# Substitutions in a nanobody modeled against an Immunity protein 35 domain

The binder covers a surface formed by an exposed strand and the helical segments on either side of it. The target is an Immunity protein 35 domain-containing protein from an Armatimonadota bacterium, and the binder is a nanobody that reaches it through CDR2 and CDR3. All structures and binding outcomes here are computed predictions, and none comes from an assay.

Target: MDETSPAVVGPVFRVTVPVTEKAAYDAVAEYLAHRTQHMELVIHQKPEFGLWIYYYQSAKYLRTHDISWALAGNGPILLDVTTGEAFLTGTAEPPAHYIAAYIRSRASKNGAVLGTDTMLGK

Starting nanobody: QVQLVESGGGLVQAGDSLRVSCAGSGFTFSEMQLGWFRQAPGKEREFVASINKFDRTNYADSVRGRFTISRDNAESMMYLQMNSLKPEDTAVYYCAAGELNFVESGELTDYDYWGQGTQVTVSS

Predicted starting complex, target first:
Amino acid sequence: MDETSPAVVGPVFRVTVPVTEKAAYDAVAEYLAHRTQHMELVIHQKPEFGLWIYYYQSAKYLRTHDISWALAGNGPILLDVTTGEAFLTGTAEPPAHYIAAYIRSRASKNGAVLGTDTMLGK
Amino acid sequence: QVQLVESGGGLVQAGDSLRVSCAGSGFTFSEMQLGWFRQAPGKEREFVASINKFDRTNYADSVRGRFTISRDNAESMMYLQMNSLKPEDTAVYYCAAGELNFVESGELTDYDYWGQGTQVTVSS
């Protein structure tokens, strides 16, 4: 268990609920443009039960296969479609680790709200 | 088995408008980046416009403000509305589809599938 780093970082921005694919994509693209100093990107979205996961890479790397343009250490953006909140993943683990950790944290937070009353009586 | 078929080309006068269409089949149309390219005789195929799966658009400078790309995923159609046509717009227009969705697309290699083209001729 990674005790020295949070599972995800954020929220780093929020999209108005109800979230549309266009609004989410545009917000992700805008956030990443500023973060990457306007590097041209390819952004791929994968749905994951209540989340939209945005993977991204340098367009120039994908066109040329020149490693000097490859983004390294850039974990996907997680967008929670129920809240509109977007989070950064870390780079120490595969993306699946951060996705699972976020889902567990959300479930634990919901369970902690229910279990908080129980724990307070201890 | 991916197929793209253009239609709507023709002969028009300078200053006219024309809409060309692209019908797609054999793939999940809504997941694709779509684009229009054109090729005049003796010239290289050049980018005209693109629209990705999230409706983000990009245009060549020579057509910006005159041409509008759009998509209708329910009908598996893409369109190019061409206004204020000029003789230099004369070309075969090709629709294209790519599996990667670029934030801004303008390269031929961004696209995996191509139609056979429709001729647009603008007379002065």

Residues are numbered sequentially along each chain, not by an antibody scheme. Each mutant is built on and compared with the baseline, the best design up to that point.

## The loops facing the helices and strand

Binder N52, in CDR2, hydrogen-bonds to target Y25 on a helix. What is modeled in this case is N52→A, and it appears to impair binding. No reliable pose emerges, perhaps because alanine cannot make that bond.

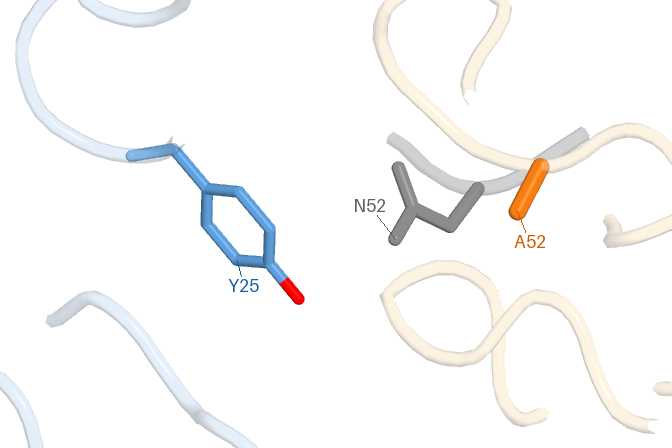
N52→A beside target Y25, with the old side chain in gray, the new one in orange and target residues in blue. Only one of the repeated predictions is pictured each time, with dashes for its possible hydrogen bonds; the discussion ignores those that don't recur across predictions.

It is S105→R, at a CDR3 position that grazes target E40, whose consequences are reported here: predicted binding worsens. The placement of the nanobody becomes uncertain, and so slight an original contact does not explain why.

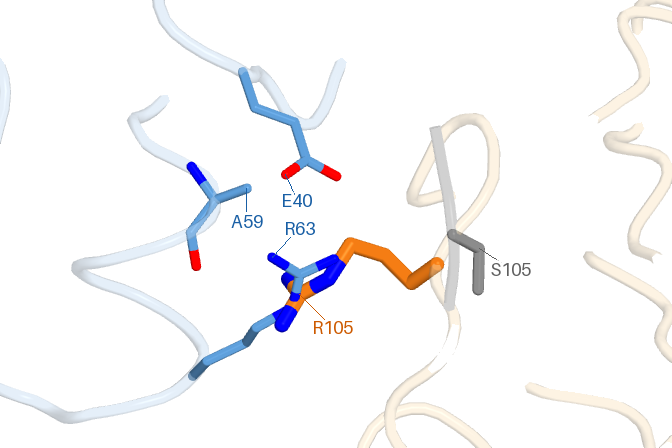
S105→R, overlaid on the baseline pose, with target E40, A59 and R63.

N52→G removes the side chain that bonds to target Y25. Predicted affinity for this variant goes down, with no dependable pose. As with alanine, the missing amide is a plausible cause.

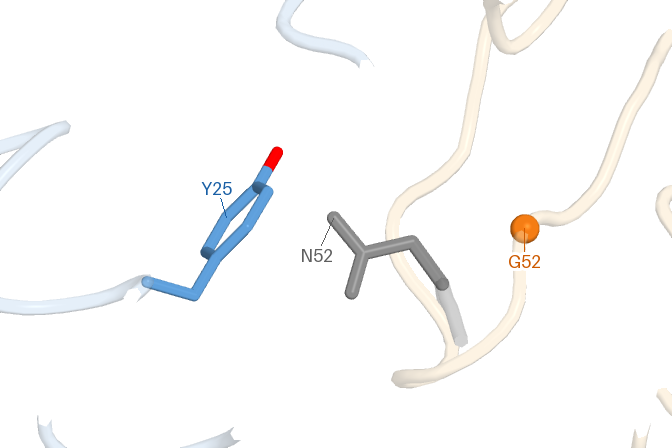
N52→G beside target Y25.

Binder F102 rests against target V42, A59 and R63. On the matter of F102→E, modeled binding suffers. The complex is not confidently placed. A carboxylate probably suits this largely nonpolar patch poorly, despite the nearby arginine.

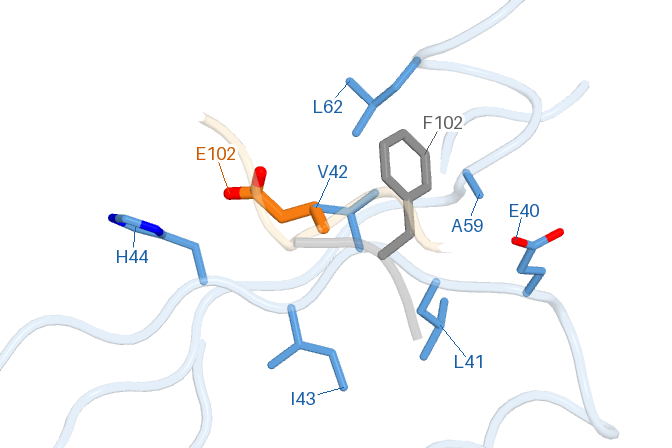
F102→E, overlaid on the baseline pose, with target V42, A59 and neighboring residues.

Binder V103 pairs its backbone with target L41 and packs against L41 and I43. V103→W is evaluated for its effect on binding, and the computed call is unfavorable. No trustworthy pose results, possibly because the indole is too bulky. The starting sequence remains the baseline.

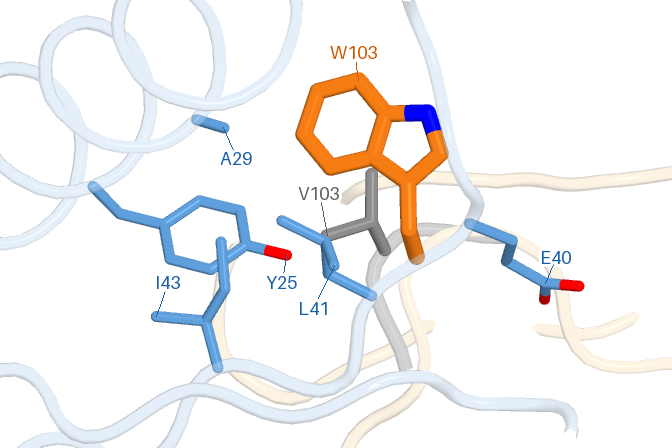
V103→W with target Y25, A29, L41 and I43.

## CDR3 along the target strand

Binder N101 only brushes target Y25, V42 and I43. Once N101→Q is in the sequence, affinity is expected to be much higher. The backbone of Q101 hydrogen-bonds to Y25, H44 and the backbone of I43, and the residue packs against H44. The extra methylene may let the loop settle against the strand. This mutant becomes the baseline.

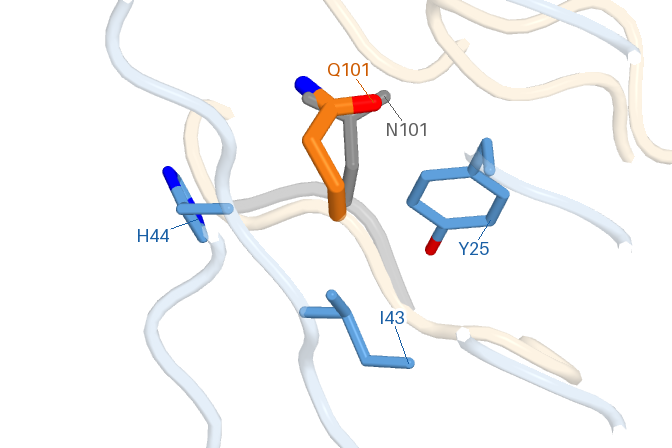
N101→Q with target Y25, I43 and H44.

What is modeled next is F102→V, shrinking the residue that covers target V42, A59 and R63, and it appears to impair binding severely. Valine touches only E40 and A59. Binder Q101 loses its backbone pairing with target I43, and binder F54 leaves target E21 and Q45. Binder D110 approaches the like charge of target E40, while binder D55 gains a backbone hydrogen bond to target K22. The large ring seems to hold the wider interface in position.

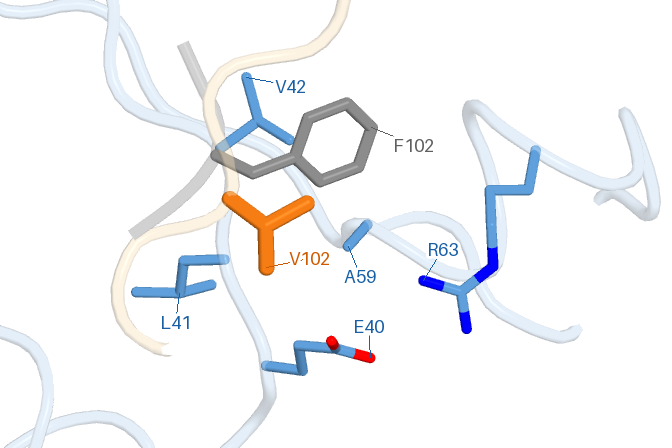
F102→V with target E40, V42, A59 and R63.

## CDR2 at the end of the strand

It is F54→Y, on a ring lying against target E21, Y25 and Q45, that is examined here: predicted binding improves. Tyrosine gives up E21, keeps the other two and hydrogen-bonds to the backbone of Q45. The bond from binder D55 to target K22 also appears. The hydroxyl likely adds a polar anchor to existing aromatic packing. Y54 joins Q101 in the baseline.

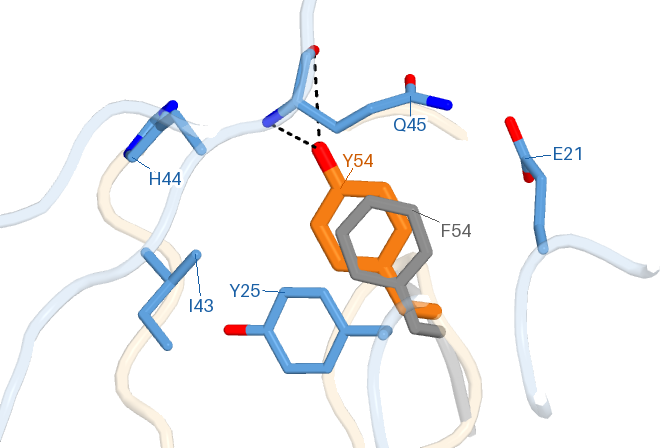
F54→Y with target E21, Y25 and Q45.

## The middle and flanks of CDR3

Binder V103 now packs against target Y25 and A29 as well as L41 and I43. Predicted affinity for the V103→M variant goes down sharply. Methionine keeps the L41 backbone bond and touches L41 and I43, but misses both helix residues. Binder R56 loses its salt bridge to target D26, and binder Q101 loses target H44, although binder E104 gains a backbone bond to target E40. A long, flexible chain apparently fits less well than a compact, branched one.

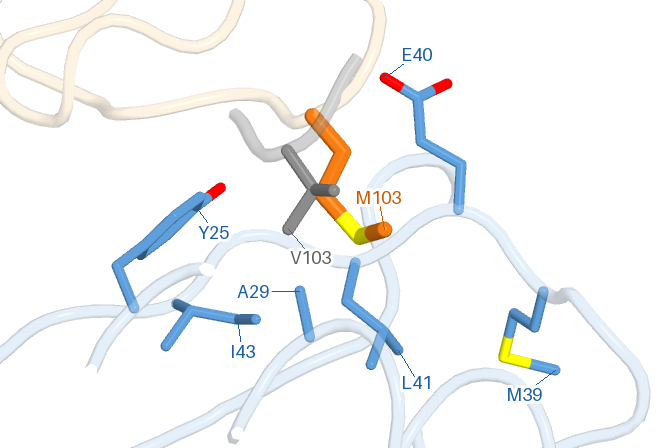
V103→M with target Y25, A29, L41 and I43.

On the matter of S105→P, where the serine skims target E40, modeled binding improves. Proline itself makes only marginal contact with target R63, but neighboring binder E104 gains a backbone hydrogen bond to that arginine. The ring may restrain the loop in a suitable shape. P105 is carried forward with Y54 and Q101.

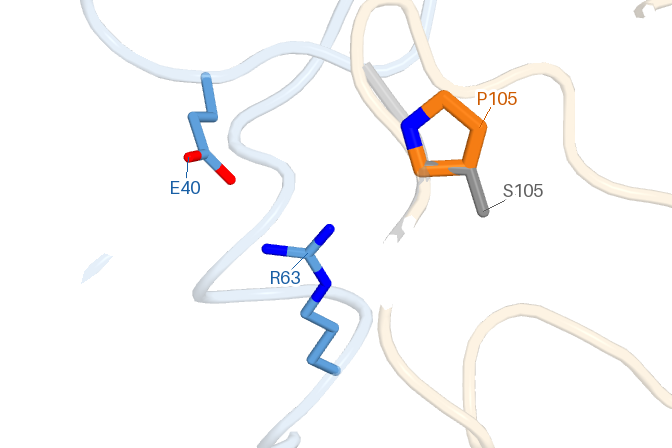
S105→P with target E40 and R63.

V103→A trims the side chain lying among target Y25, A29, L41 and I43, and the computed call is strongly unfavorable. Alanine retains only the backbone bond to L41. Binder E104 again bonds to target E40, but the R56 salt bridge disappears, as do the bonds from binder Q101 to target Y25 and H44. Since smaller and larger residues both do worse, the site seems to select for valine's size and shape.

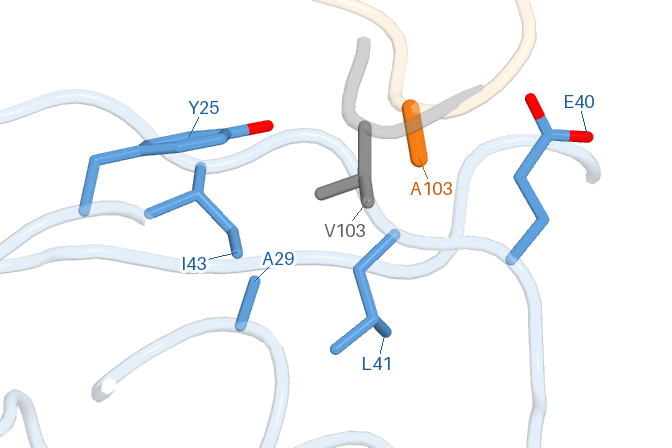
V103→A with target Y25, A29, L41 and I43.

Binder Q101 bonds through its backbone to target Y25, I43 and H44, and packs against H44. Once Q101→M is in the sequence, affinity is expected to be lower. Methionine preserves all these contacts, though binder E104 loses its bond to target R63. The local contacts do not explain the preference for glutamine.

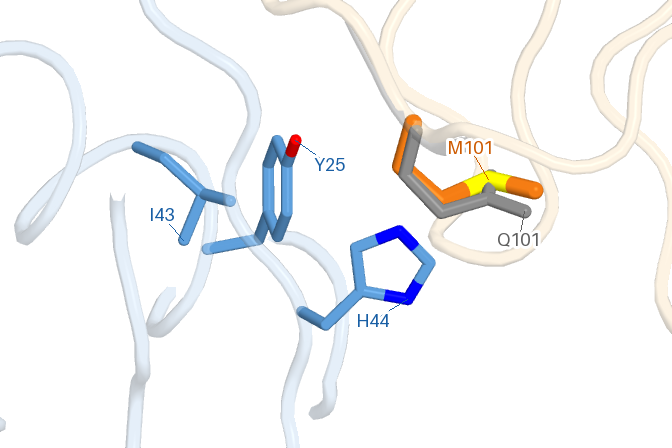
Q101→M with target Y25, I43 and H44.

Binder E107 lies against target R63. What is modeled in this case is E107→A, and it appears to weaken binding greatly. Alanine still touches R63, but binder L100 leaves target V42, binder Q101 loses target H44, and binder D110 nears target E40. Glutamate's length or its charge beside the arginine may help orient the loop.

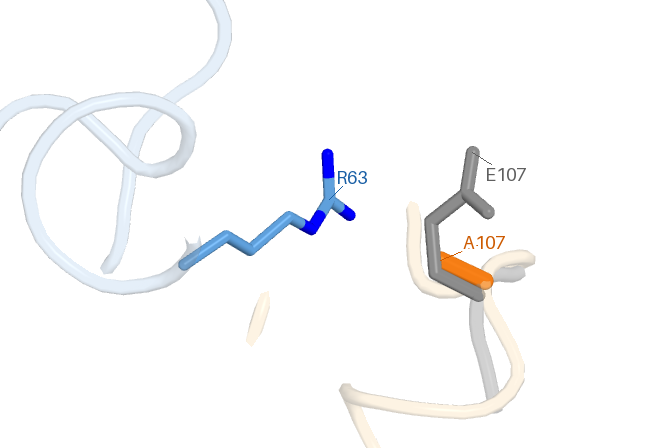
E107→A beside target R63.

## CDR2 around target Y25

Binder Y54 packs against target Y25 and Q45 and bonds to the Q45 backbone. It is Y54→N whose consequences are reported here: predicted binding worsens greatly. No convincing pose is found. Asparagine can form hydrogen bonds, but probably lacks the reach and packing surface of the ring.

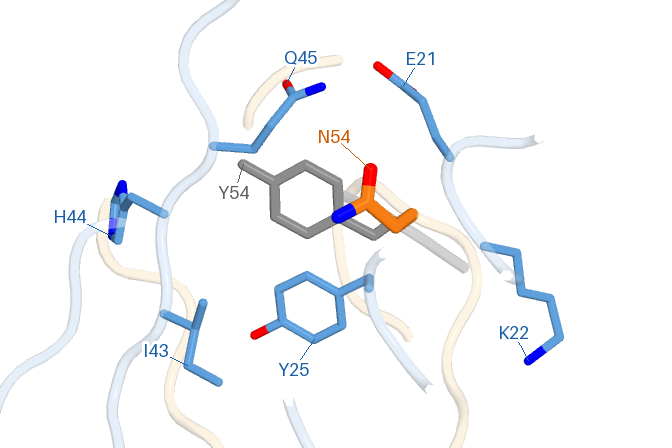
Y54→N, overlaid on the baseline pose, with target E21, Y25 and Q45.

N52→P replaces the asparagine bonded to target Y25. Predicted affinity for this variant goes down steeply, and the pose is unresolved. Like alanine and glycine, proline lacks the amide, and it may also distort CDR2.

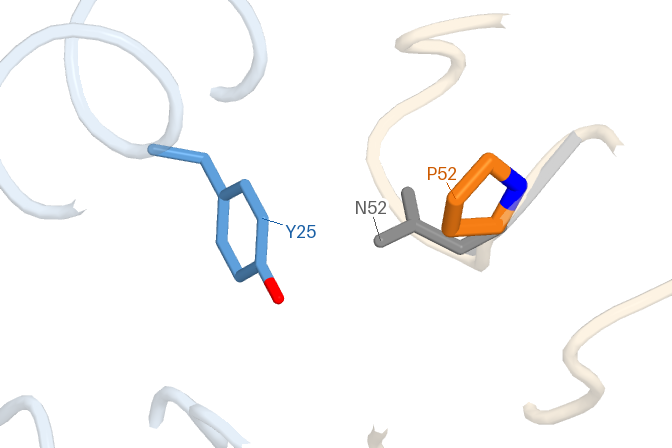
N52→P, overlaid on the baseline pose, beside target Y25.

## The whole interface

The best design carries F54→Y, N101→Q and S105→P. It is predicted to bind far better than the starting nanobody, with a confidently modeled interface.

Final nanobody: QVQLVESGGGLVQAGDSLRVSCAGSGFTFSEMQLGWFRQAPGKEREFVASINKYDRTNYADSVRGRFTISRDNAESMMYLQMNSLKPEDTAVYYCAAGELQFVEPGELTDYDYWGQGTQVTVSS

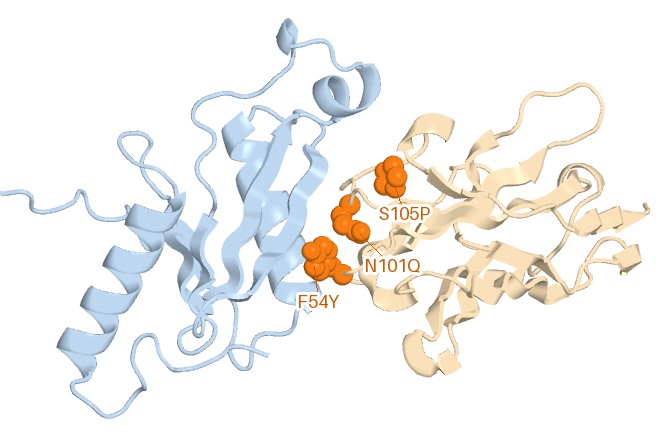
The final complex, with the target in pale blue, the binder in pale orange and the substituted side chains as orange spheres.

Along the target strand, the predictions favor backbone pairing from binder positions 101 and 103 to I43 and L41. They prefer glutamine at 101, a large aromatic ring at 102 over target V42, A59 and R63, and valine at 103 between strand and helix.

Around target Y25, they favor asparagine at binder position 52 and tyrosine at 54, whose ring packs while also bonding to the Q45 backbone. Near target R63, they favor proline at 105 and glutamate at 107. Salt bridges from binder R56 to target D26 and from binder D110 to target R63 complete the interface, though neither binder residue is varied.

The predictions argue against removing the amide at 52 or the ring at 54, placing methionine at 101 or a small or acidic residue at 102, resizing 103, adding arginine at 105 and truncating 107.